Side-chain changes in a minibinder against a Cytophagales DUF2846 protein

A tyrosine closes the target chain shown here, at the tip of a loop that runs aspartate, histidine, valine, methionine, tyrosine. This tail, a second loop and several strands form the site of interest on a DUF2846 domain-containing protein from Cytophagales.

Target sequence: MKNKPIRKLFLIVIIFSLFSCERRKSLYIYISNESYDQKEVPINVFIDDSLYIEDTIHFSIVSNNFDSYVFKIDNGDHEVKVVTDNLIEIKEIDFPKENYLTILYRYKLLGQEGREFYKNLYGKDHGYDTVLNPKQILIGIEENQDHVMY

The starting minibinder, 93 residues long: MEFIKGKLIYDPESGDYLEVEIYREEKEGGKGKKYTVKVYRLPIGFSYDDIDDYFIMDMENLSEEQLKKAKEIMNNPDLDAKEKLEKLKEVGK

Predicted starting complex, target first:
Amino acid sequence: MKNKPIRKLFLIVIIFSLFSCERRKSLYIYISNESYDQKEVPINVFIDDSLYIEDTIHFSIVSNNFDSYVFKIDNGDHEVKVVTDNLIEIKEIDFPKENYLTILYRYKLLGQEGREFYKNLYGKDHGYDTVLNPKQILIGIEENQDHVMY
Amino acid sequence: MEFIKGKLIYDPESGDYLEVEIYREEKEGGKGKKYTVKVYRLPIGFSYDDIDDYFIMDMENLSEEQLKKAKEIMNNPDLDAKEKLEKLKEVGK
């Protein structure tokens, strides 16, 4: 009898190997503007000094609302630089292990209600901090492309 | 067709997400750009490898003006996911 079972097993192994070589992870980037006092923020994202994202990110009061971006990049270490409103935040990632980034922009001032509350509490409208969140960029790094940011 | 960006929008009524994706391509003969907006309804914990299984609609051959309308809807903080989906259906009509 010819070795037909051996040929079929060899063919299956070849097909499996080719299929496995074609699957590459993607880099996922999610951006949210959580700034109550700047409803639109221009954001640039660089990976290894190349511009990947240039966009204006709109405020969202609902958590889990993000602008999303997907890229193919080489395996290895990468520098991610986020730039907005004279702020710069830099993180290194080890791709594809770290393949899921969140970028949050925050800025919040004490509103009129809050100022009145502190005025009533302390008897003066000045002399307390009117910046609840300074302008800031927060970069979160996670593993696993199936993770949905909350 | 070139992927430009997406927007992931939580829908508390269903517990699912809307993923609105924008694509661009050159018109034949280099006569400018046209756009496609694709909409998916994604369960919590979805995988991007399976995203085609969650497709619900697209809007093809959009002009830049129509894309601007779609972006205004997507970015409007006063619209919930259901309202955004309903208004997006009207773009391009």

Every structure and every effect on binding below comes from a model's assessment of a predicted interface, and none is measured. Each round alters the current lead, the best design so far. At first that is the starting design, which the model cannot place on the target with confidence.

Round 1. F46->R, in a binder loop, leaves predicted binding essentially unchanged. Neither the aromatic ring nor the long, positively charged arginine gives a reliable placement, so there are no contacts to compare and little to learn about the position. The starting design remains the current lead.

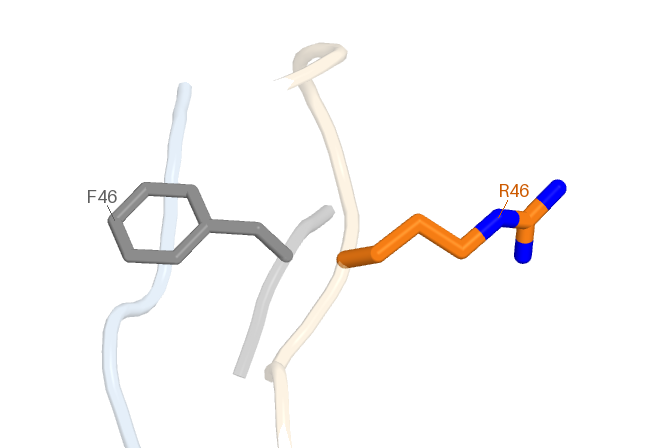
Binder change F46->R, with the old binder laid onto the new pose, the old side chain gray and the new one orange; target residues are blue in close-ups, but none is near enough to appear here. The close-ups each come from a single predicted structure, whose polar contacts are dashed; the text follows the consensus of the predictions, so the two can differ.

Round 2. With G15->K and E19->Y together in the binder's second strand, the modelled interface improves. The binder now takes a defined position, in which its K15 makes no lasting contact with the target and its Y19 only grazes target S68. Such light contact does not explain the gain. Lysine and tyrosine generally suit a strand better than glycine and glutamate, so the pair may steady the binder's sheet, but this round cannot separate them. Both changes are carried forward.

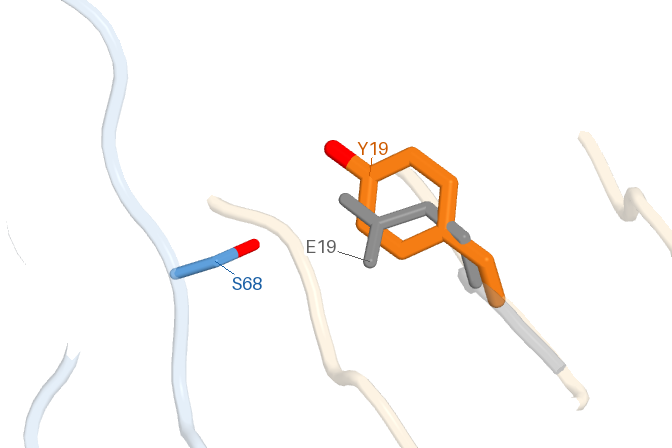
Binder change E19->Y, with target S68.

Round 3. Y19->F is predicted to bind far worse than the current lead. The change removes only the hydroxyl from a second-strand residue that brushes target S68, yet the model can no longer place the binder reliably. An aromatic ring alone appears insufficient here. The hydroxyl may help the binder's own structure or keep an exposed spot polar, though the target contacts do not settle this. Y19 stays.

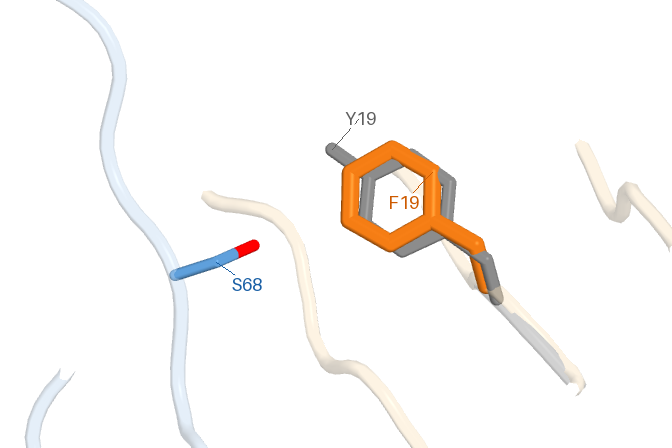
Binder change Y19->F, superposed beside target S68.

Round 4. Combining E26->L in the second strand with F55->L in a loop sends computed binding sharply down. Neither binder residue has a steady contact with the target in the current lead, but the variant has no dependable pose. The contacts offer no explanation. Losing a charge or an aromatic ring may disturb the binder's fold, and either change could be responsible. Neither is kept.

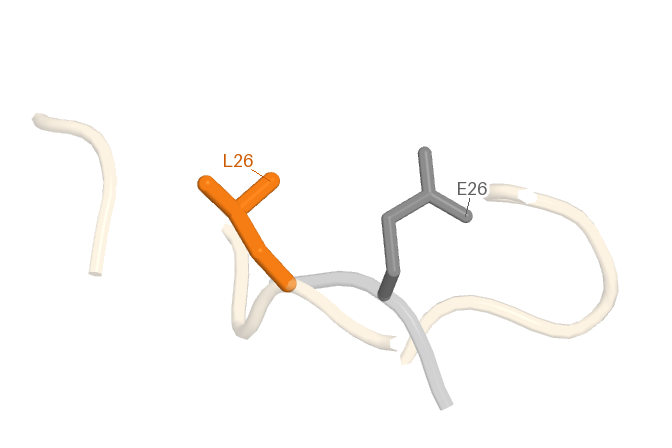
Binder change E26->L in superposition, with no target residue close enough to draw.

Round 5. G6->S in the first strand and K84->L in the third helix make the design much less likely to bind, by the model. In the current lead, binder G6 forms a backbone-to-backbone hydrogen bond with target S68, as paired strands do, while binder K84 has no regular partner on the target. The variant's placement is uncertain. A side chain at position 6 may crowd the pairing, although the helix change cannot be excluded. Both are dropped.

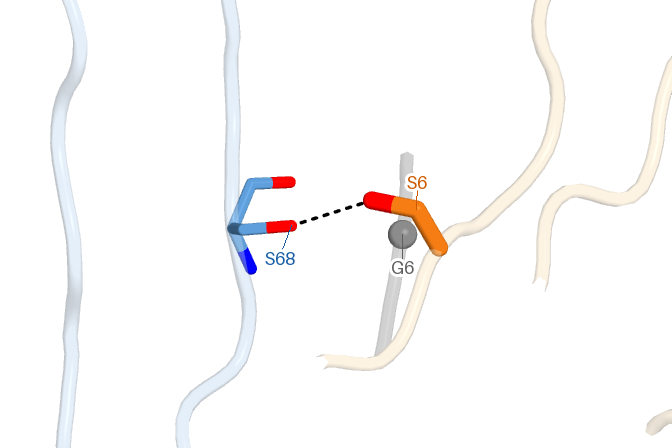
Binder change G6->S, with target S68.

Round 6. Predicted binding is greatly reduced by Y17->L in the second strand together with N75->Y in the second helix. Beforehand, binder Y17 lies against target Y150 and hydrogen-bonds to its backbone, and binder N75 rests on target H58. Afterwards no trustworthy pose remains. Leucine has neither the ring nor the hydroxyl of Y17, and tyrosine may be too bulky beside the histidine, so either could account for the loss. The current lead stands.

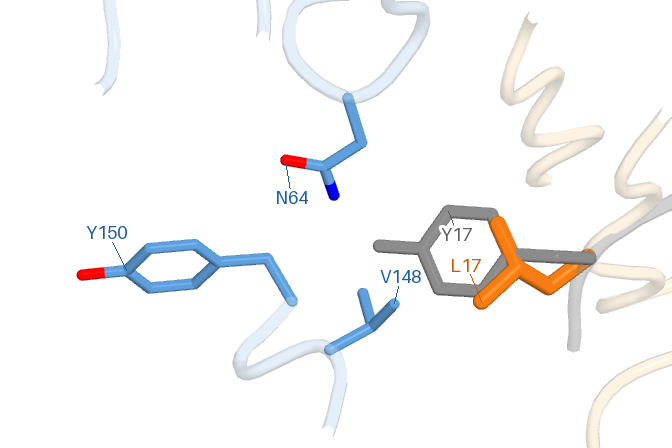
Binder change Y17->L, superposed among target N64, V148 and Y150.

Round 7. After F3->V, near the start of the first strand, the modelled interface deteriorates severely. Binder F3 sits against target Y69, one aromatic residue on another, whereas the valine variant finds no clear position. Valine is a good strand former, so the likelier cause is that its short side chain cannot cover the same target surface. F3 is retained.

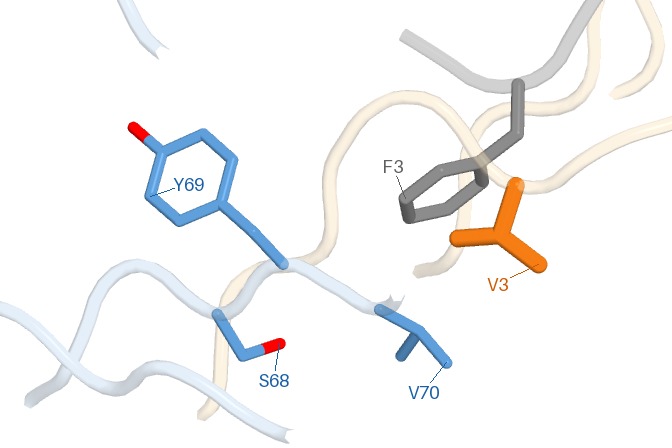
Binder change F3->V, with target S68, Y69 and V70.

Round 8. Y10->R in the first strand, paired with Y19->F in the second, is predicted to bind much worse. Binder Y10 nestles against target loop residues V62 and N64 and makes a backbone hydrogen bond to N65, while binder Y19 skims target S68. The variant cannot be placed with confidence. Since Y19->F alone causes a large loss in round 3, this result says little about arginine at position 10. Neither change is adopted.

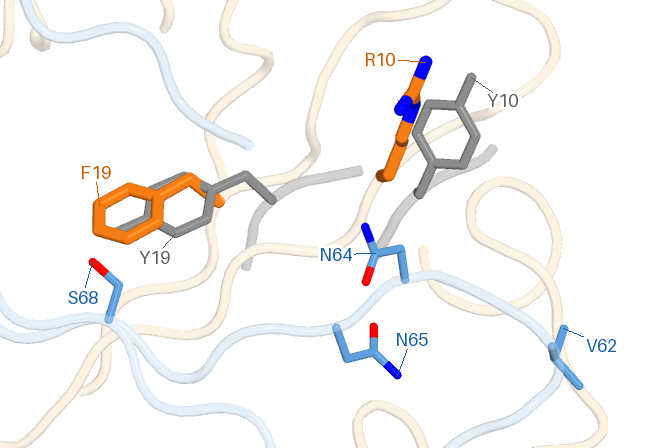
Binder changes Y10->R and Y19->F, with target V62, N64, N65 and S68.

Round 9. Y10->I and N75->S together bring computed binding down steeply. In the current lead, binder Y10 covers target V62 and N64 and binder N75 meets target H58; the variant has no settled pose. Both replacements are smaller, so lost packing is a plausible cause, but the blame cannot be assigned to one position. The current lead keeps Y10 and N75.

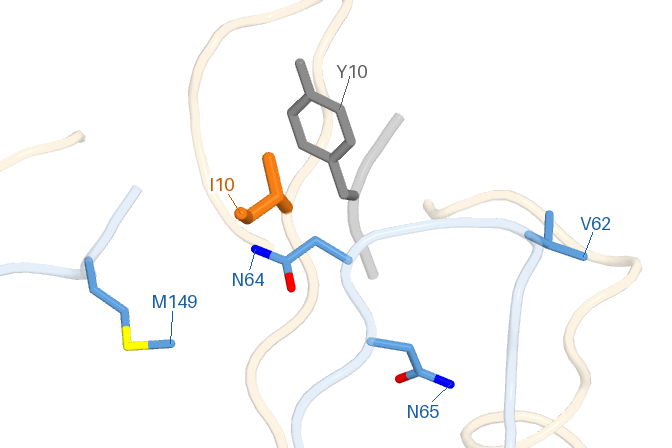
Binder change Y10->I, with target V62, N64, N65 and M149.

Round 10. Y17->M on its own leaves the design far less likely to bind, by the model. Methionine is hydrophobic and flexible, but it cannot reproduce the flat ring against target Y150 or the hydroxyl's hydrogen bond to that residue's backbone, and the placement becomes unreliable. This isolates position 17, as round 6 does not. Both rounds fit a preference for tyrosine, without showing whether ring or hydroxyl matters more. Y17 stays.

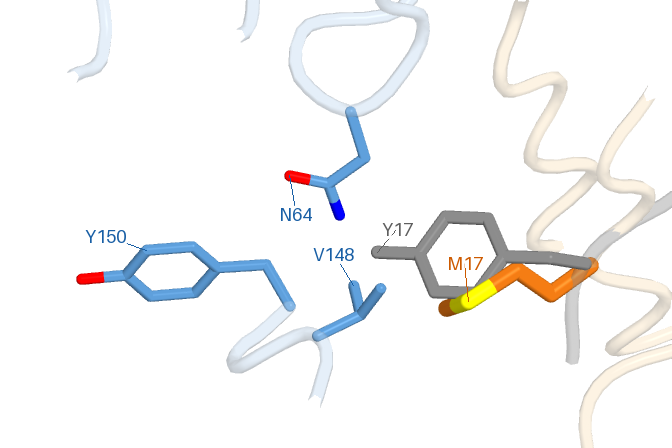
Binder change Y17->M, superposed among target N64, V148 and Y150.

Round 11. F46->H reduces predicted binding. From its loop, binder F46 presses on target V148 and shares a backbone-to-backbone hydrogen bond with it. H46 loses these interactions and only just reaches target H147. The more polar ring probably suits the valine poorly, and the backbone bond may depend on the side chain being well seated. The change is discarded.

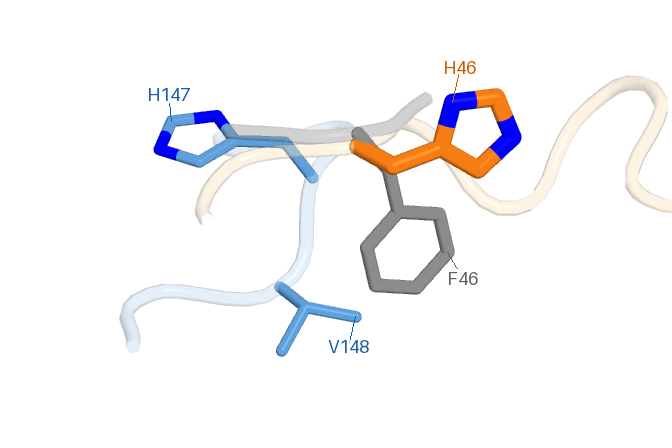
Binder change F46->H, with target H147 and V148.

Round 12. With I4->F in the first strand, the modelled interface deteriorates badly. Binder I4 has only a glancing contact with target Y69, and the phenylalanine variant has no reliable pose. That small contact does not account for so large a loss. Neighbouring side chains in a strand point in opposite directions, so I4 may face into the binder, where a ring could be hard to fit. I4 is retained.

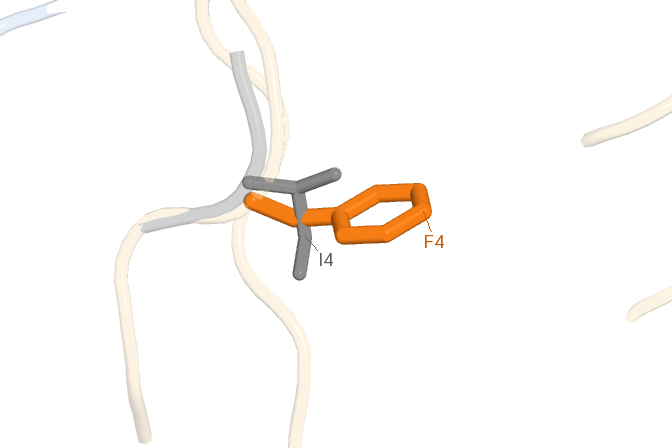
Binder change I4->F in superposition, with no target residue close enough to draw.

Round 13. F46->I is predicted to bind far better. Binder I46 keeps both the backbone hydrogen bond and the packing with target V148, and the differences appear elsewhere. Binder L8 now meets target M149, binder L42 meets target V148, and binder Y48 settles against target V70 while giving up its hydrogen bond to target Y30. A compact nonpolar side chain probably lets the surrounding surfaces close up. That fits the poorer results with bulkier phenylalanine and more polar histidine; arginine, tried only in a design with no clear pose, is not a fair comparison. The change is carried forward.

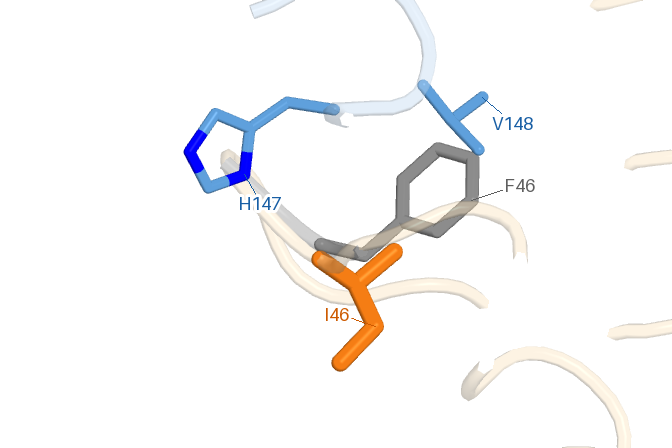
Binder change F46->I, with target H147 and V148.

Round 14. G6->K takes computed binding far below that of the new current lead. Binder G6 pairs its backbone with target S68, while the lysine variant cannot be positioned with any certainty. Here position 6 changes alone. Together with the serine of round 5, the result suggests that this pairing needs the small size or backbone freedom of glycine. G6 stays.

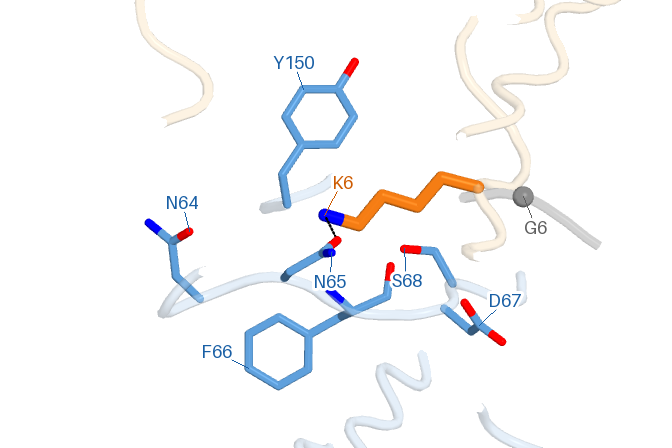
Binder change G6->K, with target N64, N65, F66, D67, S68 and Y150.

Round 15. I9->L, in the first strand, makes the design less likely to bind, by the model. Binder I9 scarcely reaches target N65, whereas L9 packs against it, so the added contact does not explain the decline. Isoleucine branches next to the backbone and favors strands more than leucine does, which may matter more here than touching a polar asparagine. The change is not kept.

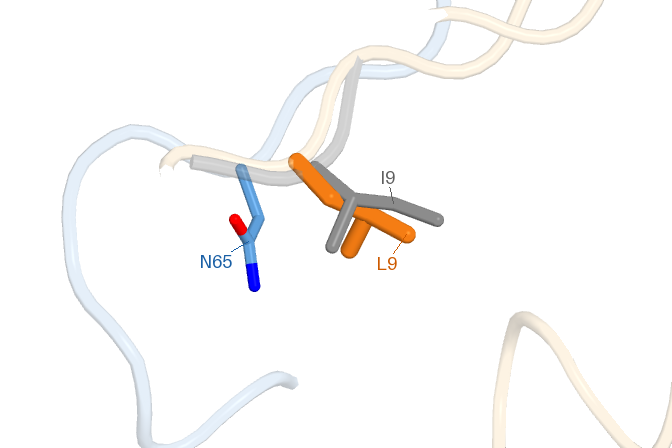
Binder change I9->L, with target N65.

The best design overall comes from round 13. It carries G15->K, E19->Y and F46->I, has a confidently modelled interface, and is predicted to bind far better than the start.

Final sequence: MEFIKGKLIYDPESKDYLYVEIYREEKEGGKGKKYTVKVYRLPIGISYDDIDDYFIMDMENLSEEQLKKAKEIMNNPDLDAKEKLEKLKEVGK

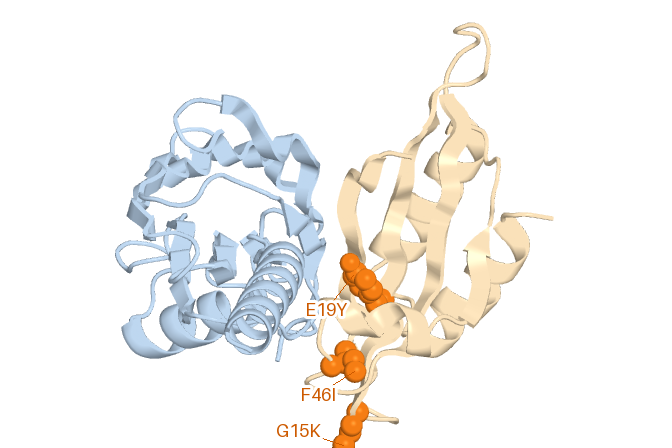
The whole final complex, with the target pale blue, the binder pale orange and the side chains that differ from the start as orange spheres.

The predictions favor a binder that pairs a strand with this target and also holds its tail. Along the strand, binder G6 and L8 bond backbone to backbone with target S68 and F66. Aromatic F3 covers target Y69 and V70, nonpolar L8 sits among target Y30, F66, V148 and M149, and Y10 lies on target V62 and N64. Binder K5 forms salt bridges with target D55 and D67, and binder K7 with D67, though neither lysine is varied. To one side, binder N75 rests on target H58.

At the tail, the predictions favor tyrosine at binder position 17, against target N64, M149 and Y150, and a compact hydrophobic residue at 46, against target V148. Binder G45 through Y48 hydrogen-bond along the tail, largely through backbone atoms, with L42, I44 and Y48 adding packing. The model disfavors shrinking F3, replacing G6 or Y17, and putting histidine at 46. It also favors keeping binder I4, I9 and Y19, so slight contact with this target is no sign that a residue can be changed freely.